# Reading a minibinder interface on an archaeal plasmid stabilization protein

The target is an archaeal protein annotated as part of a plasmid stabilization system, possibly just one domain of it.

Target sequence: MIKPSKVKFISDELEKDFNSLKDDDFIKKAIIRAIQDLKENAFCGIQIPKKLFPKEYVQKYGIKNLWKYDLPKGWRLLYTVTAENEVELISAILEWFNHKDYERRFGY

Starting binder, a helical miniprotein of 84 residues: MVTKEQFREAVKLAYDYRNQDPLQDVDELTEKVAKALGMTEKQAAIVVVELLTLVLKDPNKYKTAEEAYKDALYLFDFVKKVKQ

Computed backbone of the complex, before any changes:
Amino acid sequence: MIKPSKVKFISDELEKDFNSLKDDDFIKKAIIRAIQDLKENAFCGIQIPKKLFPKEYVQKYGIKNLWKYDLPKGWRLLYTVTAENEVELISAILEWFNHKDYERRFGY
Amino acid sequence: MVTKEQFREAVKLAYDYRNQDPLQDVDELTEKVAKALGMTEKQAAIVVVELLTLVLKDPNKYKTAEEAYKDALYLFDFVKKVKQ
Repeated sequence: MIKPSKVKFISDELEKDFNSLKDDDFIKKAIIRAIQDLKENAFCGIQIPKKLFPKEYVQKYGIKNLWKYDLPKGWRLLYTVTAENEVELISAILEWFNHKDYERRFGY
Repeated sequence: MVTKEQFREAVKLAYDYRNQDPLQDVDELTEKVAKALGMTEKQAAIVVVELLTLVLKDPNKYKTAEEAYKDALYLFDFVKKVKQ
């Protein structure tokens, strides 16, 4: 199933972090590509089961679902999908990090 | 503890899931994988994410669950370790 979405960052602070990345940084380029893919399909990532939800995301953001999008060089981007209205989805970016920090966040 | 037959069943469950609505309940898949592997749902959730990463990376790569299972064999030792 393919459903377009608007893409946003979960907070202004996270968006500022993204904007401060240098334009030639591979991670900025990778996040830009991820945003393009999420705009075309909110479901292009891998859904994470609720048993693995970090408590911080549930407590701070009240997420109902969690998705990962694999980035190059073992990085991951985490996002949640919500409905803006009956026809439009929002993909809200929560974090991005390398494979080591991802494994630490999920208790691997 | 985890046998290859149990692991094959877990891979089949993930493979069959890939052909369904992505809003389908991934937690239901996780419960089924937990039962198939004889592990907790939290342990199974770790396995589910890795199996789905494999079978959904290229949704047309595998024409049968058996093809997916053969490619998933590199994860078998990881899955055994997760149960411990």

The site takes in the target's loop from F43 to P49, the helical turn K50 to L52, the strand residue K68 and both chain ends, M1 and Y108. All structures and outcomes here are a model's predictions, not laboratory measurements. Substitutions are always in the binder, and each variant is made from, and compared with, the best design so far.

## Near the target's K50, K51 and M1

What does D27Y do in helix 2?

Result: It is predicted to be very harmful. The aspartate rests against target K50 and hydrogen bonds to its backbone, whereas tyrosine keeps no steady contact. Binder D25 takes over those contacts and Q24 bonds to target Q47, apparently without compensating. A short hydrogen bond acceptor seems to suit this spot.

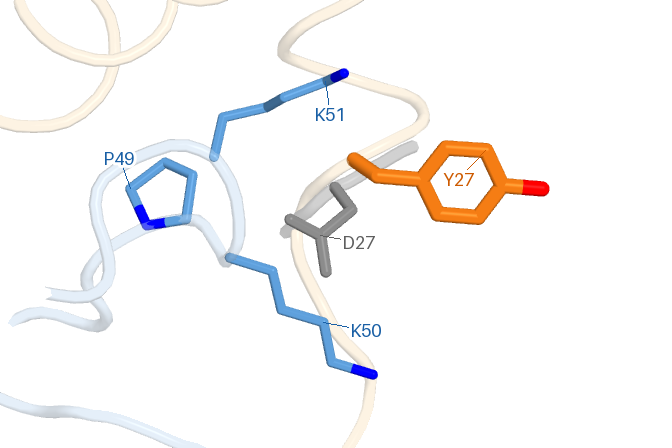
D27Y beside target P49, K50 and K51, with the old side chain in gray, the new one in orange and target residues in blue. Only one of the repeated predictions is pictured each time, with dashes for its possible hydrogen bonds; the discussion ignores those that don't recur across predictions.

How does E41A fare in helix 3?

Result: The substitution is predicted to be harmless, but no better, so E41 stays. Alanine touches target K51 as glutamate does, suggesting that the negative charge adds little despite the neighboring lysine.

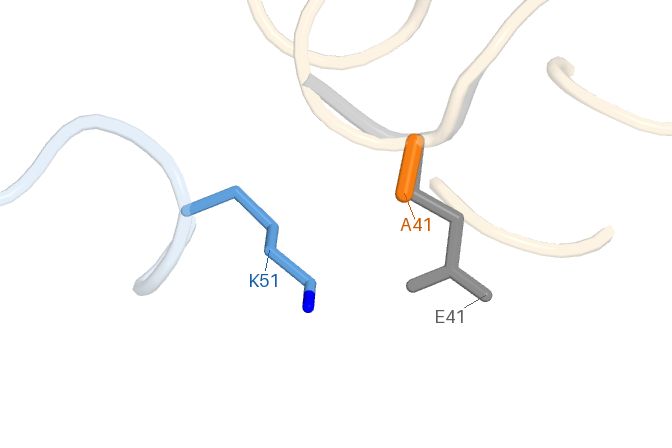
E41A next to target K51.

What about D21K, in the loop before helix 2?

Result: This variant is predicted to bind more tightly and becomes the best design so far. The contacts don't explain why: aspartate only grazes target M1, lysine has no steady partner, and binder P22 loses touch with target F43.

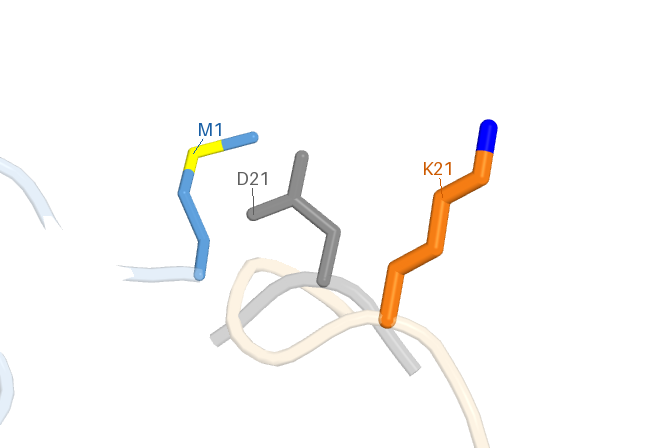
D21K near target M1.

How does K42L affect helix 3?

Result: Weaker binding is predicted. Lysine merely brushes target K51 and L52, while leucine settles against K51, and binder L52 gains contact with target I46. However, binder E50 loses its hydrogen bond to target Y108, which may outweigh the added packing.

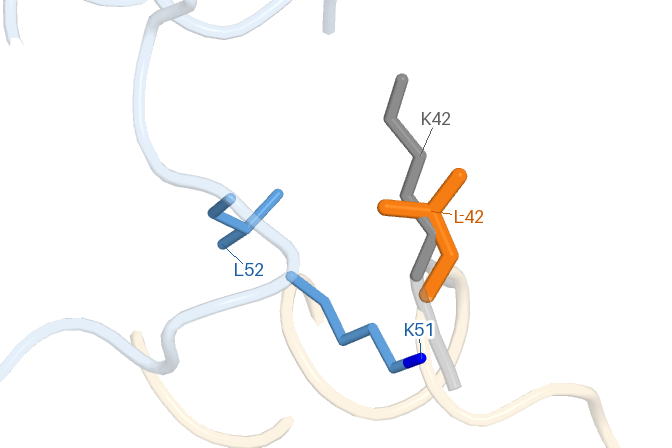
K42L with target K51 and L52.

## Helix 3 and the loop before helix 2

What happens with I46L, further along helix 3?

Result: It is predicted to be helpful and is carried forward alongside D21K. Both side chains lie against target L52 and Y108. Leucine branches further from the backbone and favors helices, so it may fit this hydrophobic patch more comfortably.

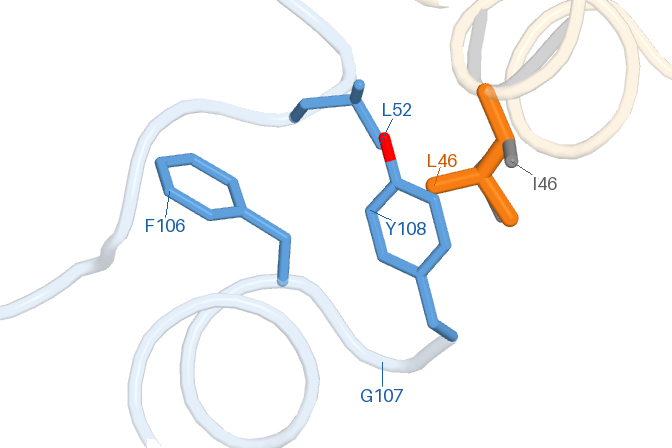
I46L among target L52, F106, G107 and Y108.

Does Q20M in the loop make a difference?

Result: Predicted binding is essentially unchanged, and the variant is set aside. Neither the polar glutamine nor the greasier methionine makes steady contact with the target.

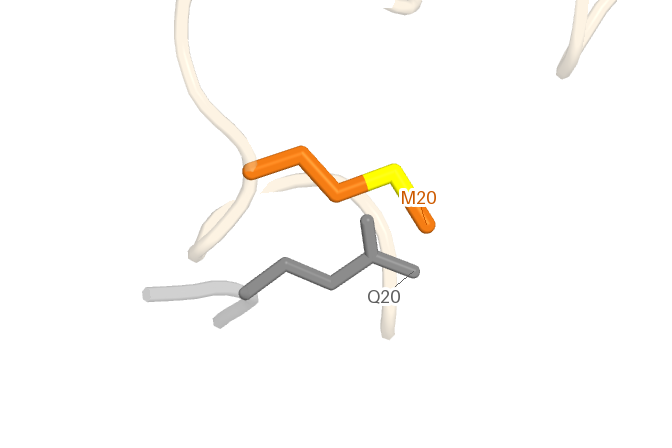
Q20M, with the old binder laid onto the new pose and no target residue close enough to draw.

What comes of E41S+L52V+F78Y, spanning helices 3 and 4?

Result: The combination is predicted to bind much more weakly. Serine still meets target K51, valine sits closer against target I46 than leucine does, and binder V49 picks up target P49. But position 78 and binder E50 both stop packing against target Y108. That loss may matter, though no single substitution can be blamed.

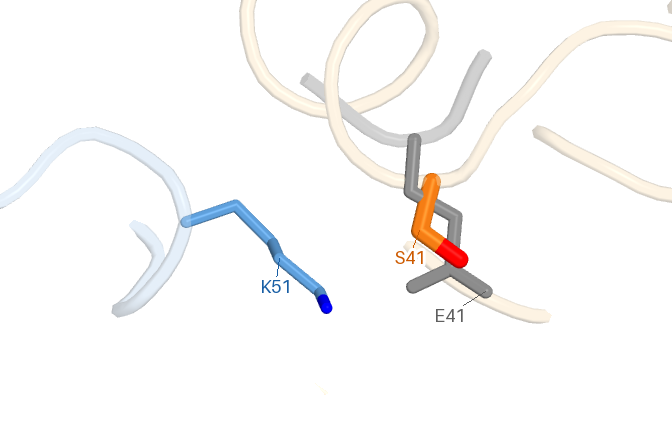
E41S, one of the three substitutions, beside target K51.

How does E41Y compare in helix 3?

Result: The model predicts it to be very harmful. Tyrosine keeps glutamate's contact with target K51, and binder L52 closes on target I46, but binder V49 comes away from target K68. Since alanine is tolerated here, the ring's bulk may be nudging the helix out of place.

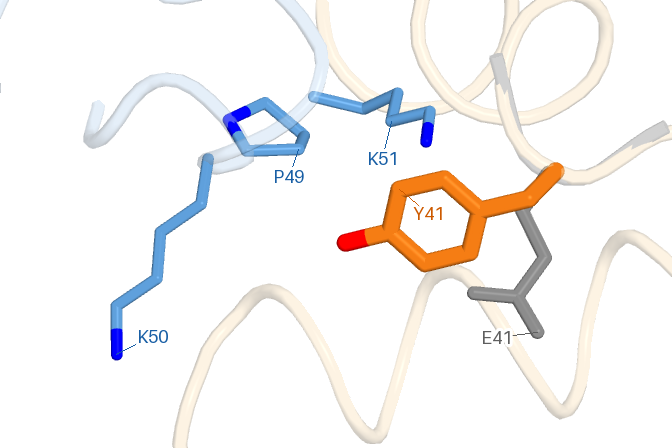
E41Y with target P49, K50 and K51.

What does Q20M+P22R+K35E do in the loop and helix 2?

Result: Tighter binding is predicted, and all three substitutions join the best design so far. Methionine now skims target Q47, positions 22 and 35 have no steady contact before or after, and binder V48 gains packing against target P49. Q20M alone is neutral, so the benefit probably needs at least one of the others, perhaps acting indirectly.

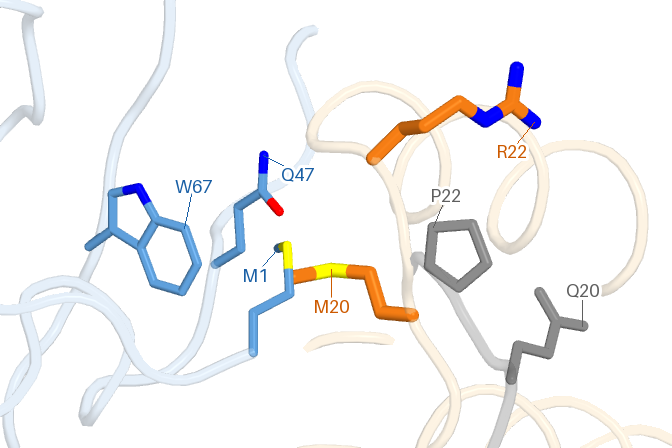
Q20M and P22R with target M1, Q47 and W67, the old binder laid onto the new pose.

## The target-facing side of helix 3

What is the effect of L46V?

Result: It is predicted to be harmful. Valine still reaches target L52 and Y108, but binder E50 and F78 lose their packing against Y108, while binder L23 gains target F43. Like isoleucine, valine branches right beside the backbone, and that shape seems to suit the patch less well than leucine's.

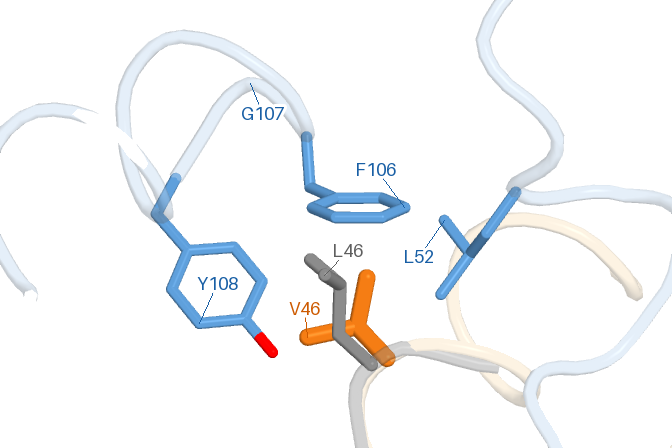
L46V facing target L52, F106, G107 and Y108.

How about V49A, one turn along?

Result: The variant is predicted to bind far more weakly. Valine nestles against target I48 and K68, whereas alanine only grazes target L52, K68 and Y108. Binder F78 also leaves Y108, though binder L23 picks up target M1. Removing two methyl groups probably leaves a gap in the middle of the interface.

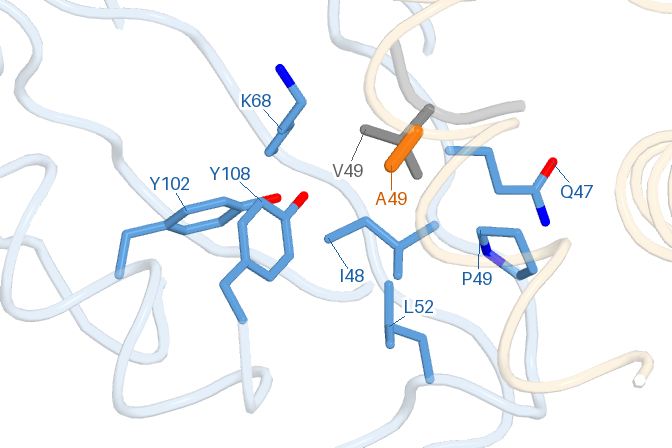
V49A surrounded by target residues including I48, L52, K68 and Y108.

What follows from A45W?

Result: A very harmful effect is predicted, and the model can no longer place the binder with confidence. Alanine tucks against target P49 and L52, where there is probably no room for tryptophan's double ring.

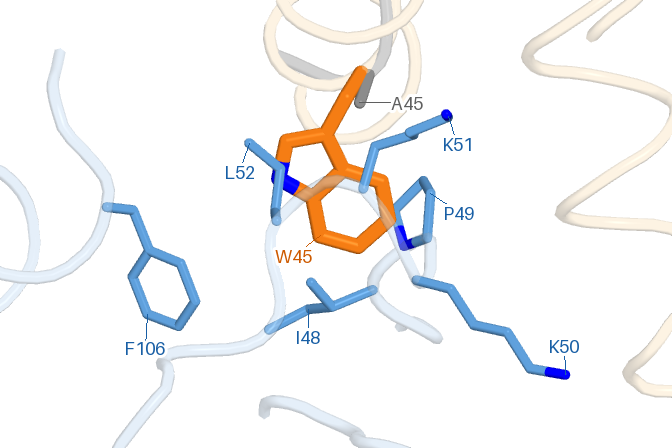
A45W laid onto the earlier design's pose, with target residues including P49, K51 and L52.

And what of T53M?

Result: Much weaker binding is predicted. Threonine hydrogen bonds to target K68, while methionine, lacking a hydroxyl, just leans on it. Binder V49 loses K68 too, and binder E50 and F78 lose packing against target Y108. New contacts with target F43 and I46 seem a poor exchange.

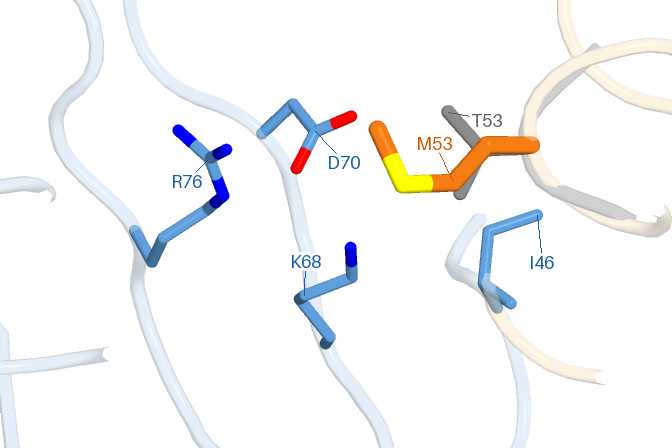
T53M near target I46, K68, D70 and R76.

## Around the target's M1, I46 and Q47

How does Y17W fare in helix 1?

Result: It is predicted to bind more weakly. In the best design so far, tyrosine hydrogen bonds to target Q47. Tryptophan has no steady contact, and binder V48 slips off target P49. The tyrosine hydroxyl likely matters more than aromatic surface.

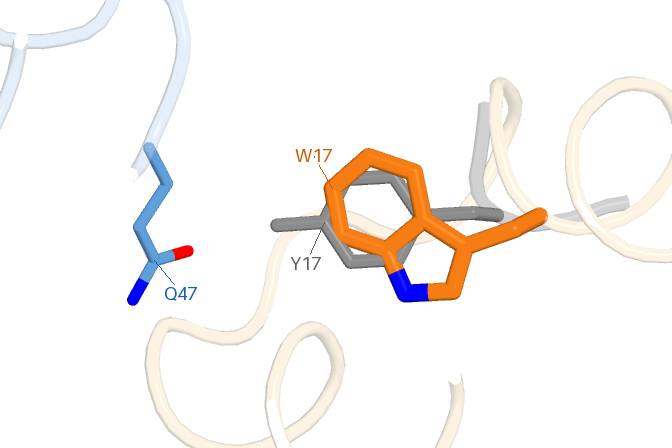
Y17W beside target Q47.

What does L52H do in helix 3?

Result: The substitution is predicted to be harmless, with no gain, and is not kept. Leucine lightly touches target I46 and Q47, and histidine only I46. This peripheral position seems to accept a more polar ring, even though binder V48 loses target P49.

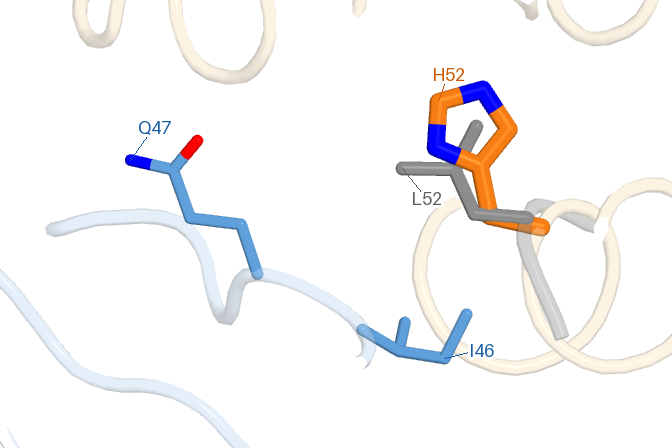
L52H with target I46 and Q47.

Back in the loop, what about K21Y?

Result: This one is predicted to be harmful. Lysine now brushes target M1, while tyrosine has no steady partner. Binder L23 gains target F43, and V48 loses target P49. Lysine outperforms both aspartate and tyrosine, hinting that positive charge helps, although no salt bridge appears.

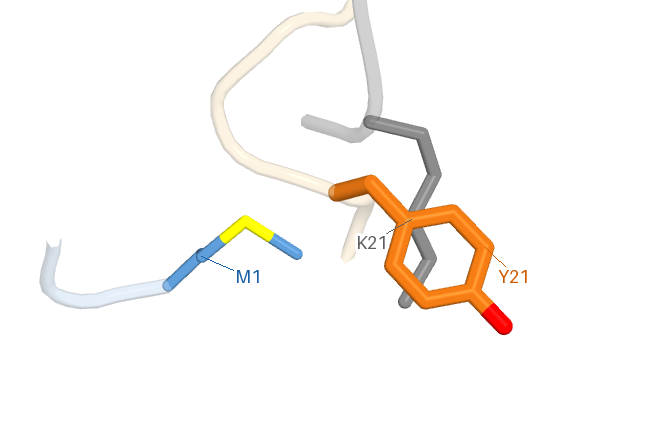
K21Y near target M1.

How does T53I fare in helix 3?

Result: Binding is predicted to be far weaker. Isoleucine shares threonine's branching but loses the hydrogen bond to target K68, only skimming it and target I46 and D70. Binder V48 and V49 lose their packing, despite gains at target F43 and I46. Together with T53M, this suggests that the hydroxyl is what counts.

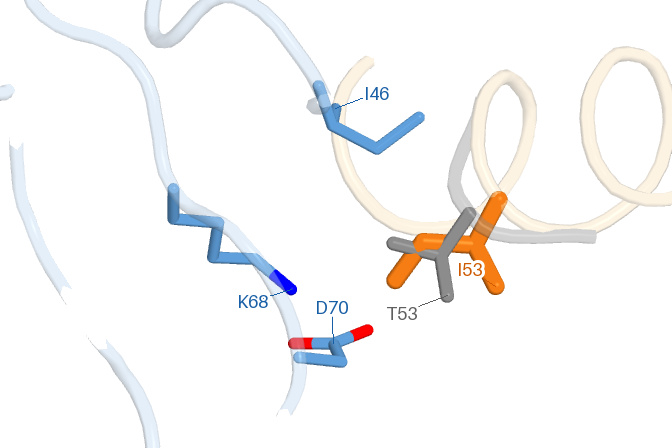
T53I with target I46, K68 and D70.

## Toward the target's L52 and Y108

What happens with L23F+A45D+F78W, across helices 2, 3 and 4?

Result: The trio is predicted to be very harmful, leaving no reliable binding arrangement. Beforehand, binder L23 bonds through its backbone to target Q47 and rests on W67, binder A45 meets target P49 and L52, and binder F78 lies against target Y108. Burying a charge at position 45 is a plausible cause, but the effects can't be separated.

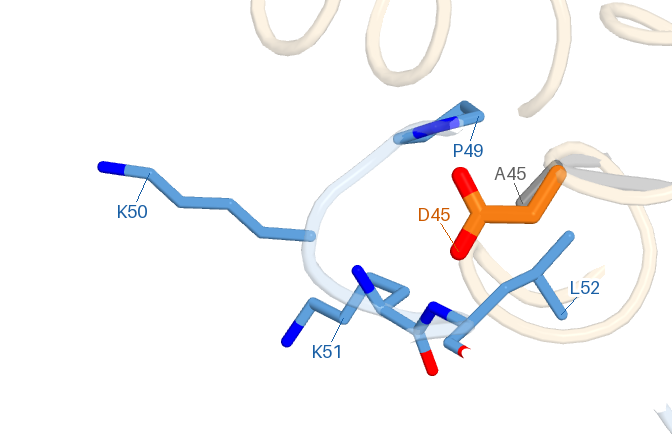
A45D laid onto the earlier design's pose, with target P49, K50, K51 and L52.

What does E50K do in helix 3?

Result: The variant is predicted to bind much more weakly. Glutamate both hydrogen bonds to target Y108 and packs against it, while lysine makes no steady contact. Binder F78 loses Y108 and V49 loses target I48, though L23 gains target F43. Replacing a hydrogen bond acceptor with a positive donor probably unsettles this whole patch.

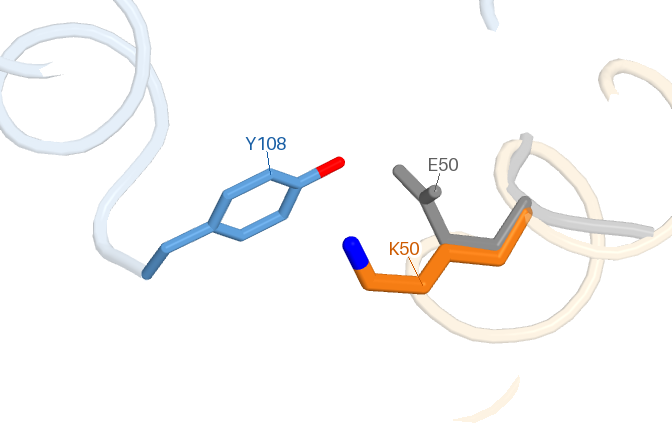
E50K next to target Y108.

## What this target wants

The best design overall carries Q20M+D21K+P22R+K35E+I46L. It is predicted to bind far more tightly than the starting design, with a confidently modelled interface.

Final sequence: MVTKEQFREAVKLAYDYRNMKRLQDVDELTEKVAEALGMTEKQAALVVVELLTLVLKDPNKYKTAEEAYKDALYLFDFVKKVKQ

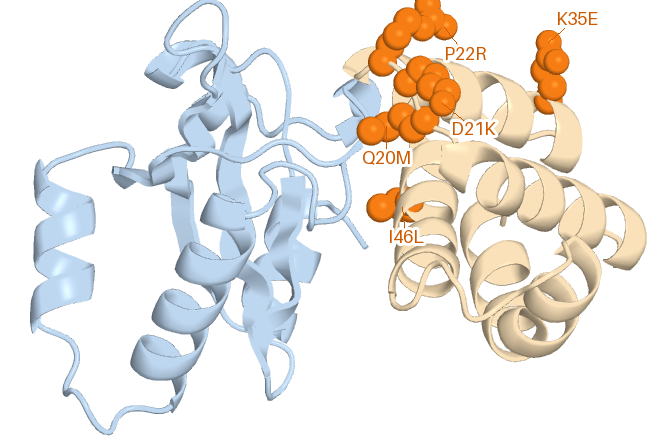
The final complex, with the target in pale blue, the binder in pale orange and side chains that differ from the start as orange spheres.

The predictions favor a closely fitted nonpolar face on binder helix 3: a small alanine at 45 against target P49 and L52, leucine at 46 against target L52 and Y108, and valine at 49 against target I48 and K68. Binder F78 adds packing on Y108.

Around that face, they favor specific hydrogen bonding side chains: binder Y17 for target Q47, binder D27 for the backbone of target K50, binder E50 for target Y108, and binder T53 for target K68. At the margins, binder position 41 tolerates alanine and 52 tolerates histidine, while 21 and 42 do best with lysine among the residues tried.

The predictions argue against bulky rings at binder positions 41 and 45, shrinking 46 or 49, reversing the charge at 50, and trading any of those hydrogen bonds for hydrophobic bulk.